The target is a DUF4296 domain-containing protein from a Flavobacteriales bacterium.

Target sequence: MVKNWILIISIFFVGCLTNKSTELVIPRDQFKEILIDIHKMELNHLDSVSILESVLANHNISYDLYKNTILFYSEEPSTMLDILYEVEDSVLD

Starting nanobody, numbered sequentially along the chain: QVQLQESGGGLVQAGGSLRLSCTASGRTLSGYAMGWFRQAPGKDREFVAAISWSGGSTDNAGSVKGRFTISRDNAKNTVYLQMNSLKPEDTAVYYCAARVSSFGLPFVPYLYWGQGTQVTVSS

Modelled complex:
Amino acid sequence: MVKNWILIISIFFVGCLTNKSTELVIPRDQFKEILIDIHKMELNHLDSVSILESVLANHNISYDLYKNTILFYSEEPSTMLDILYEVEDSVLD
Amino acid sequence: QVQLQESGGGLVQAGGSLRLSCTASGRTLSGYAMGWFRQAPGKDREFVAAISWSGGSTDNAGSVKGRFTISRDNAKNTVYLQMNSLKPEDTAVYYCAARVSSFGLPFVPYLYWGQGTQVTVSS
């Protein structure tokens, strides 16, 4: 009996790892909207820090949560690129 | 899709100047933040300069501050890197790149990259 336990432990272990990496991040669609809003606010010629602070405040998102979200996507570059392509489509036609 | 093409590279003596151009096809550049990067043999690619999509803000790496100037001409669909007071350590392949969102955001990747142009600074 080899051993449904070994398969179950393996599946559960993988699940635990992915769970930890997503625990404190901005939901994908909201993160996309934040990036869209940052792009649009650049017309005001404010520096990047002022724009980021204003957009995060409007979304009720802390800087720590934003930072954790960036760190999360630094380990998922294909997902980050997909989000950025969606931002491109939203702001450039 | 955006296709980026650098030009203007070449051989120049130390202390000299060179102007790189990056021209786009496929879409206009007017909605993209643009950057210049470089890679010397045996080294990692490094940031050189960036300009906001509006053109209102620029940023330069510390190693080139005061010597290199990024600019854009959206009517010509072109971004420039003016390089003055060149040093042998500026020898590298120079790449232009384009992205959406603010140019100053940490860890946000560039979507499109050019093929690169060689700059060689002789002593």

All structures and binding outcomes here are predictions from modeling, not measurements.

## Mutant 1: Ser102Arg

Ser102Arg, in the nanobody's CDR3, gives a large predicted loss against the starting baseline. The serine hydrogen-bonds to target Ser48, whereas the mutant has no reliable modeled placement. A positively charged group may be a poor substitute for that neutral polar one.

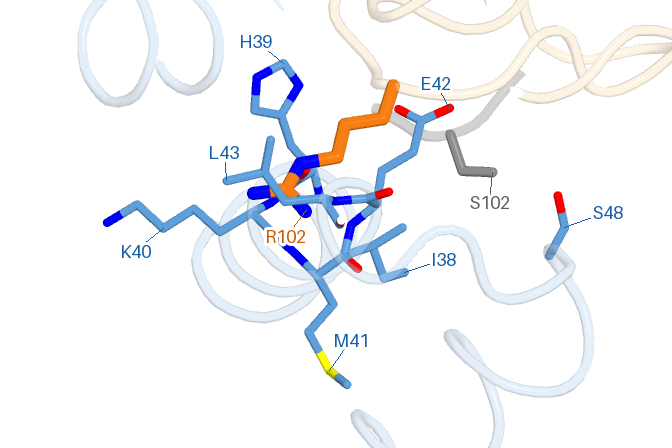
Ser102Arg is overlaid on the baseline pose, with the old side chain in gray, the new one in orange, and target residues including His39, Glu42 and Ser48 in blue. The close-ups each come from a single predicted structure, whose polar contacts are dashed; the text counts only contacts that most of the models share.

## Mutant 2: Val100Ala

With Val100Ala in CDR3, predicted affinity decreases sharply. The valine rests against target Val87 and Glu88, on a helix. The mutant's binding mode is uncertain, but alanine is probably too short to cover the same surface.

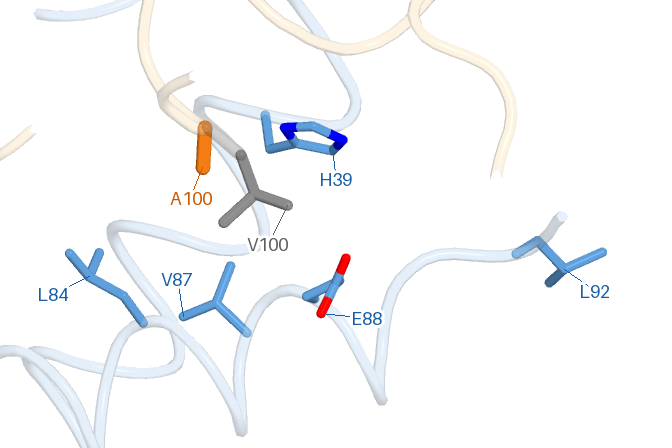
Val100Ala is shown with target Leu84, Val87, Glu88 and Leu92.

## Mutant 3: Gly31Leu and Val100Arg

Pairing Gly31Leu in CDR1 with Val100Arg in CDR3 is predicted to be strongly deleterious. In the baseline, Gly31 only grazes target His39 and Leu92, while Val100 lies against the target helix. The mutant yields no trustworthy complex. Replacing a compact hydrophobic residue with a long charged one is a plausible cause, though the leucine could also contribute.

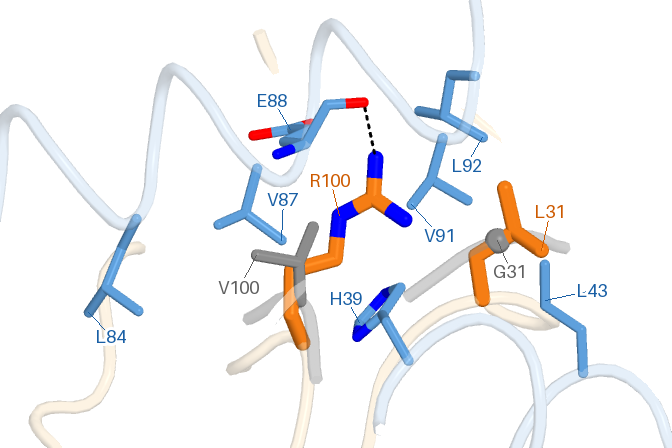
Gly31Leu and Val100Arg appear with target His39, Val87, Glu88 and Leu92.

## Mutant 4: Ser52Tyr

The CDR2 swap Ser52Tyr is predicted to impair binding. The serine hydrogen-bonds to target Glu42, and the tyrosine's contacts cannot be assigned with confidence. Both residues carry a hydroxyl, but tyrosine holds it much farther from the backbone, probably out of position for that bond.

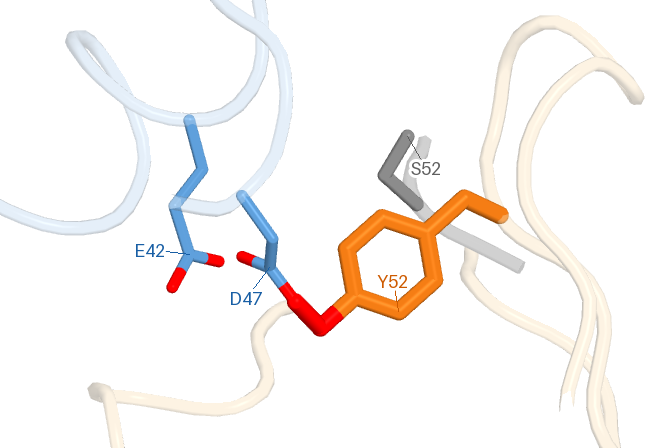
Ser52Tyr is drawn with target Glu42 and Asp47.

## Mutant 5: Pro109Lys

Predicted affinity decreases steeply with Pro109Lys in CDR3. The proline nestles against target Met80 and Leu84, and the lysine mutant finds no well-defined placement. The swap brings a charge to a hydrophobic patch and frees a backbone that proline restrains, and either effect could be costly.

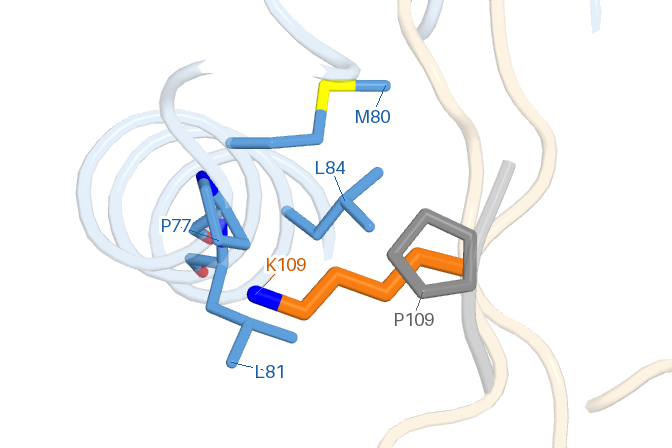
Pro109Lys is laid onto the baseline pose beside target Met80, Leu81 and Leu84.

## Mutant 6: Ser102His

Ser102His in CDR3 brings a predicted loss, though a smaller one than arginine does. The modeled complex is too uncertain to show whether anything replaces the serine's hydrogen bond to target Ser48. Histidine can form such bonds, but its rigid ring may not offer the geometry needed here.

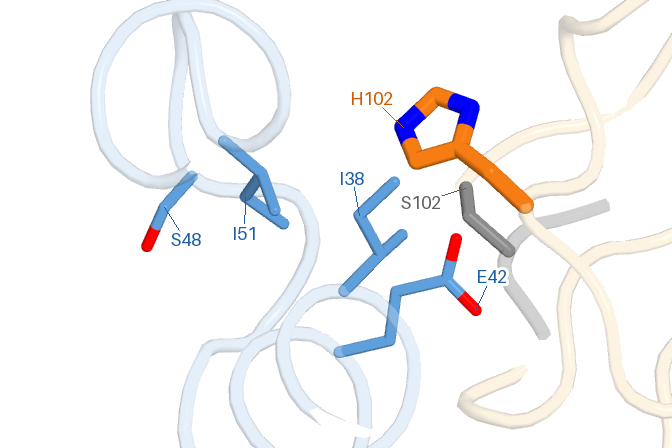
Ser102His is shown among target Ile38, Glu42, Ser48 and Ile51.

## Mutant 7: Leu105Asn

Leu105Asn in CDR3 is predicted to be neutral, so the baseline keeps its leucine. That side chain makes hydrophobic contact with target Ile38 and Leu52, while asparagine instead hydrogen-bonds to target Tyr66. The new polar interaction appears to roughly repay the lost packing.

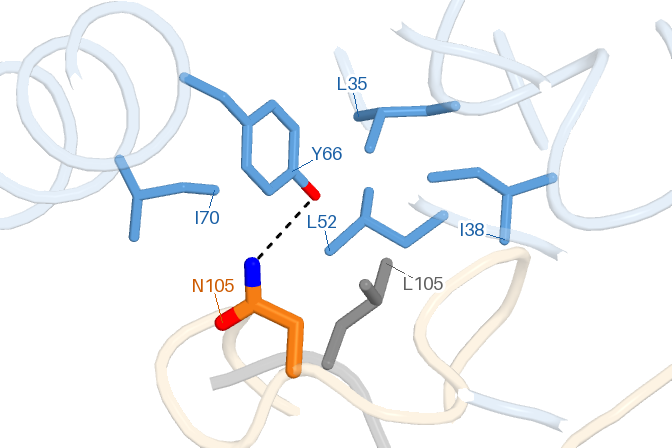
Leu105Asn appears with target Ile38, Leu52 and Tyr66.

## Mutant 8: Tyr32Glu and Leu111Ile

Together, Tyr32Glu in CDR1 and Leu111Ile in CDR3 are predicted to impair binding severely. Tyr32 hydrogen-bonds to target Glu88 and leans on both Glu88 and Leu92, while Leu111 covers target Leu84, Tyr85 and Glu88. No dependable arrangement emerges for the mutant. The new glutamate may repel target Glu88, and isoleucine's branching may fit the helix less well, but the effects cannot be separated.

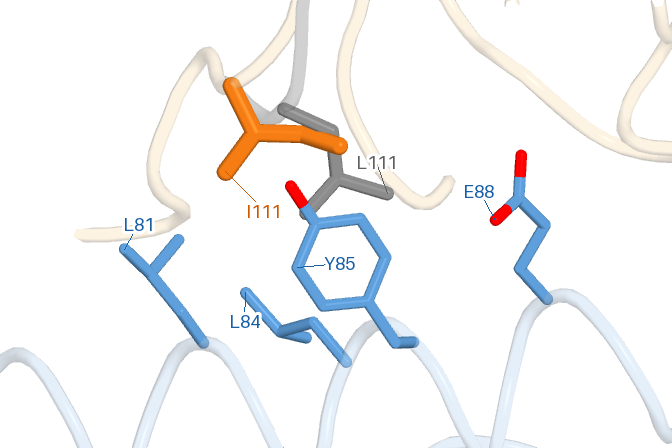
Leu111Ile is superimposed on the baseline pose with target Leu81, Leu84, Tyr85 and Glu88.

## Mutant 9: Tyr32Gly

A large predicted loss follows Tyr32Gly in CDR1. Glycine has neither the hydroxyl that bonds to target Glu88 nor the ring that meets Glu88 and Leu92, and the mutant's position on the target is unresolved. Losing these interactions is the likely cause, perhaps compounded by a floppier loop.

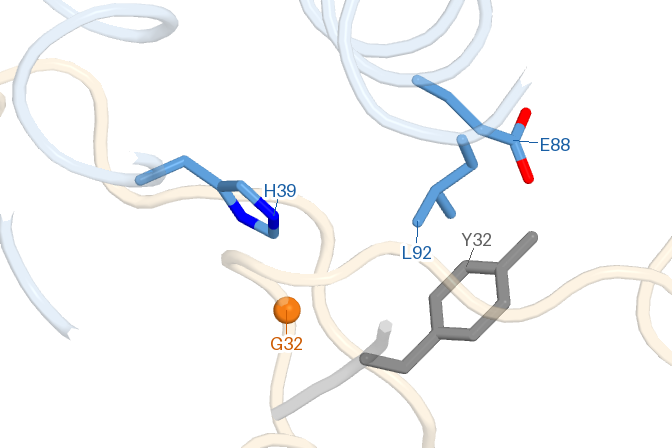
Tyr32Gly is overlaid on the baseline pose next to target Glu88 and Leu92.

## Mutant 10: Phe107Tyr

Phe107Tyr in CDR3 is predicted to be deleterious. The phenylalanine sits against target Ile70, but where the tyrosine would sit is unclear. Its added hydroxyl may be unwelcome in hydrophobic surroundings, where it would shed water without necessarily finding a partner.

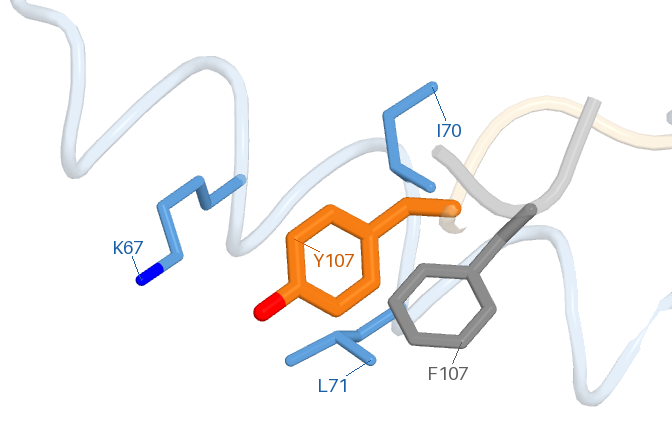
Phe107Tyr is drawn with target Lys67, Ile70 and Leu71.

## Mutant 11: Ser101Gly

With Ser101Gly in CDR3, predicted affinity increases, and this mutant becomes the baseline. The serine only brushes target Leu35 and His39, whereas the glycine forms a backbone hydrogen bond to His39. Dropping a side chain that does little may let the main chain turn or approach closely enough to make that bond.

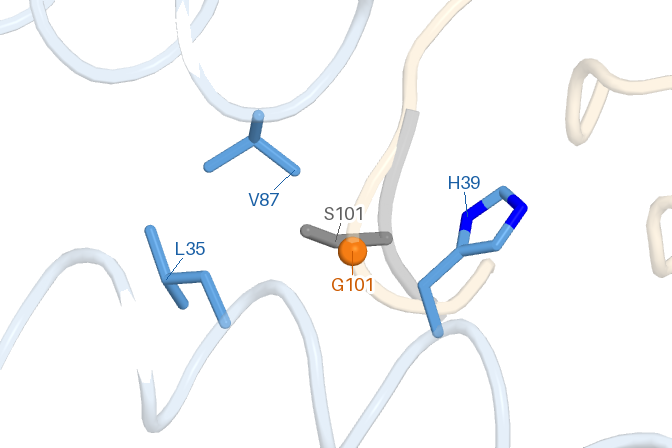
Ser101Gly is shown with target Leu35, His39 and Val87.

## Mutant 12: Tyr32Phe

Tyr32Phe in CDR1 is predicted to impair binding greatly. Phenylalanine keeps the ring but lacks the hydroxyl for the hydrogen bond to target Glu88, and the mutant cannot be placed reliably. Taken with the glycine and glutamate mutants, this suggests that donating that bond is central to the tyrosine's role.

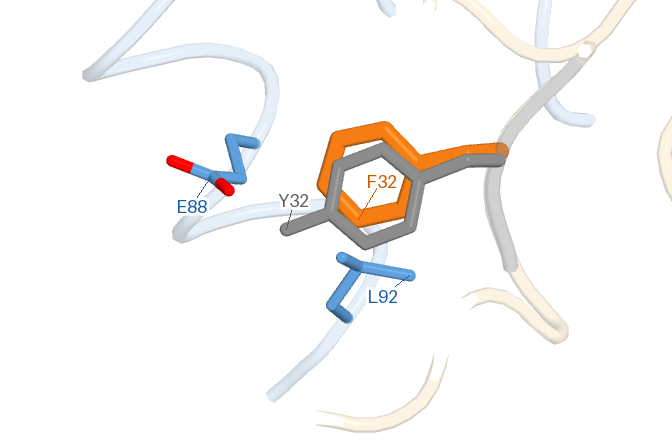
Tyr32Phe is laid onto the baseline pose with target Glu88 and Leu92.

## Mutant 13: Ser54Glu

Ser54Glu in CDR2 gives a predicted gain and joins Ser101Gly in the baseline. The serine has only marginal contact with target Glu42, and the glutamate has no stable partner, so local contacts do not explain the result.

The nanobody as a whole shifts, however. Its Arg99 gains a salt bridge to target Glu42, its framework Gln1 hydrogen-bonds to target Tyr85, and its Val100 reaches target Leu92. In exchange, Tyr32 gives up its packing against target Glu88 and Leu92, and Trp53 loses its hydrogen bond to the backbone of target His39. The gain may come from this rearrangement.

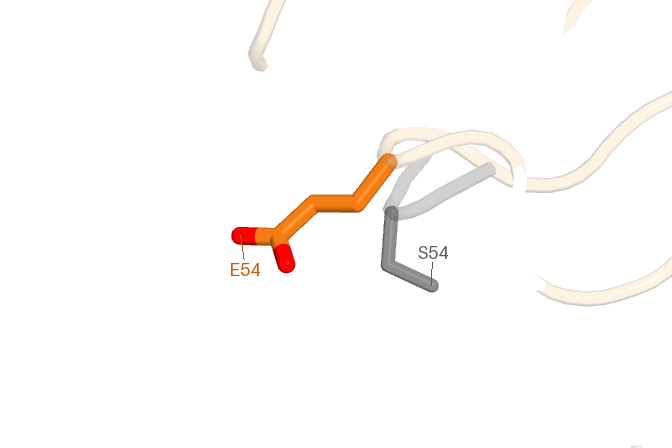
Ser54Glu is shown with the old binder laid onto the new pose and no target residue near enough to draw.

## Mutant 14: Leu105Phe and Tyr112Phe

Predicted affinity decreases sharply when the CDR3 swaps Leu105Phe and Tyr112Phe are combined. In the shifted baseline, Leu105 touches target Glu42, while Tyr112 lies along target Tyr85 and Glu88 and hydrogen-bonds to the latter. The mutant has no convincing binding mode. Removing a hydroxyl partner of Glu88 could be responsible, as could crowding by the new ring at position 105.

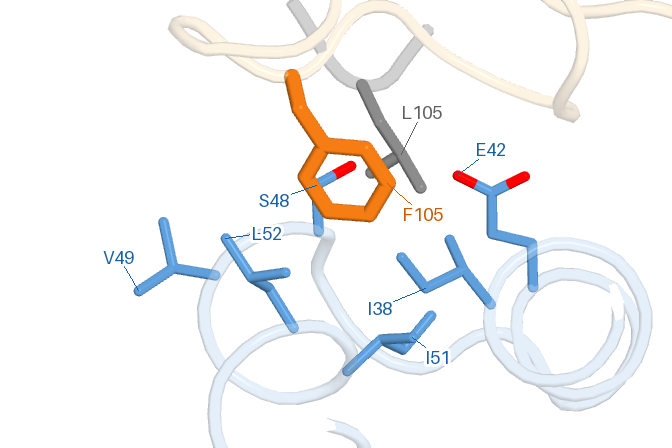
Leu105Phe appears among target Ile38, Glu42, Ser48 and Leu52.

## Mutant 15: Phe103Ile

Phe103Ile in CDR3 is predicted to be highly deleterious. The phenylalanine spans target Glu42, Asp47, Ser48 and Ile51. Isoleucine retains the backbone hydrogen bond and packing with Glu42 but loses the rest. Nearby, binder Leu105 picks up contact with target Ser48, and binder Ser102 stops pressing against Glu42. The broad aromatic ring seems to fill a space that the smaller, branched side chain cannot.

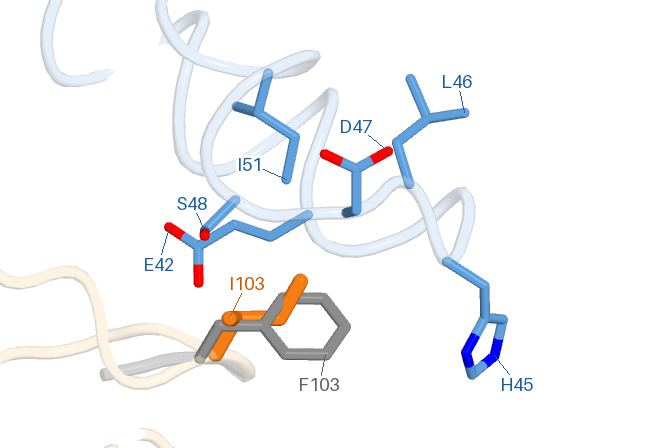
Phe103Ile is drawn with target Glu42, Asp47, Ser48 and Ile51.

## Mutant 16: Ser102Gln and Phe107Leu

The CDR3 pair Ser102Gln and Phe107Leu is predicted to improve binding, and both swaps enter the baseline. Gln102 keeps the serine's packing and backbone hydrogen bond with target Glu42, and adds a hydrogen bond to that residue's backbone. Leu107 preserves a backbone bond to target Tyr66 and gains hydrophobic contact with target Leu52 and Tyr63. Elsewhere, binder Trp53 gains contact with target Leu43, while binder Leu105 loses its contact with Glu42.

Either swap could account for the gain. Neutral, flexible glutamine may suit position 102 better than arginine or histidine, although those swaps precede the shift in pose.

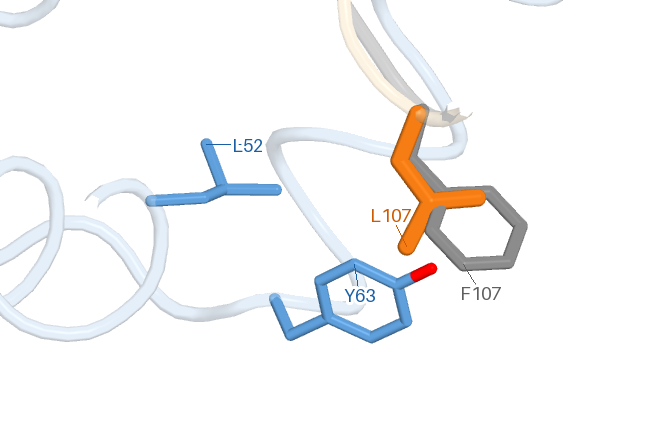
Phe107Leu is shown with target Leu52 and Tyr63.

## Mutant 17: Arg99Met and Leu111Phe

Combining Arg99Met and Leu111Phe in CDR3 produces a large predicted loss, and the baseline stands. Arg99 forms the salt bridge with target Glu42, and Leu111 fits against target Leu84, Tyr85 and Glu88. The mutant's interface is left undefined. Methionine cannot supply the charge and phenylalanine may be too bulky, but neither is tested alone.

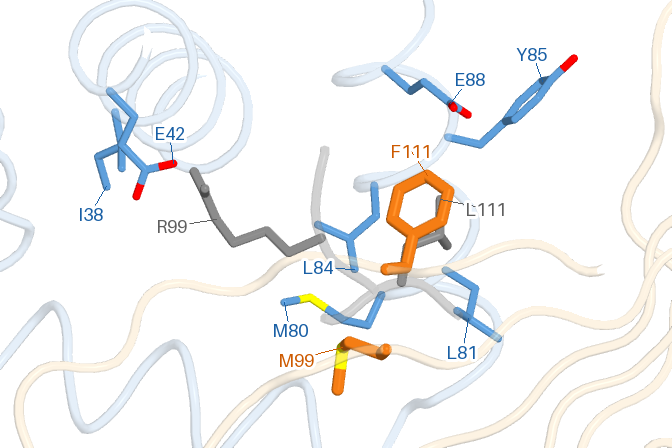
Arg99Met and Leu111Phe appear with target Glu42, Leu84, Tyr85 and Glu88.

## The final design and what the target favors

The best design is mutant 16, which carries Ser54Glu, Ser101Gly, Ser102Gln and Phe107Leu. It shows a large predicted gain over the starting nanobody, and its interface is modeled with confidence.

Final sequence: QVQLQESGGGLVQAGGSLRLSCTASGRTLSGYAMGWFRQAPGKDREFVAAISWEGGSTDNAGSVKGRFTISRDNAKNTVYLQMNSLKPEDTAVYYCAARVGQFGLPLVPYLYWGQGTQVTVSS

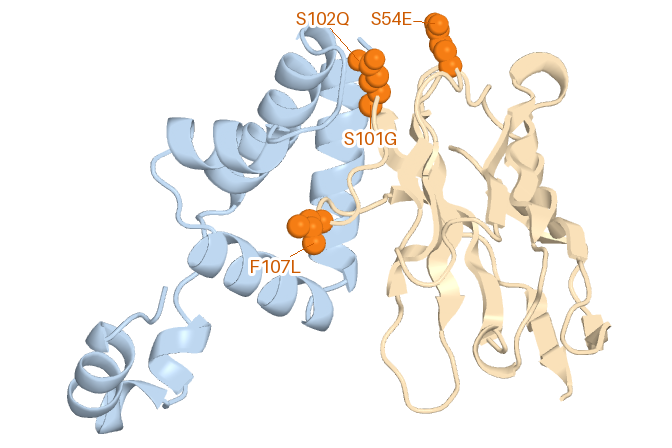
The final complex is shown with the target in pale blue, the binder in pale orange and the side chains that differ from the start as orange spheres.

The predictions favor a binder that gives polar partners to the target's Glu88 and Glu42. Glu88 takes a salt bridge from binder Arg27 and hydrogen bonds from Tyr32 and Tyr112, with the clearest evidence for the hydroxyl of Tyr32. Glu42 takes a salt bridge from binder Arg99 and hydrogen bonds from Gln102 and the backbone of Phe103.

Around these, the models favor well-fitted hydrophobic side chains in CDR3: valine at 100 against target Val91 and Leu92, an aromatic ring at 103 across the target's Leu46 to Ser48 loop, leucine at 107 against target Leu52 and Tyr63, and proline at 109 and leucine at 111 over target Leu84. Glycine at 101 and glutamate at 54 are also favored, apparently through backbone freedom and overall pose.

The predictions argue against removing hydrogen-bond donors to target Glu88, shrinking binder Val100 or Phe103, and introducing tyrosine at 52 or 107, arginine or histidine at 102, or lysine at 109.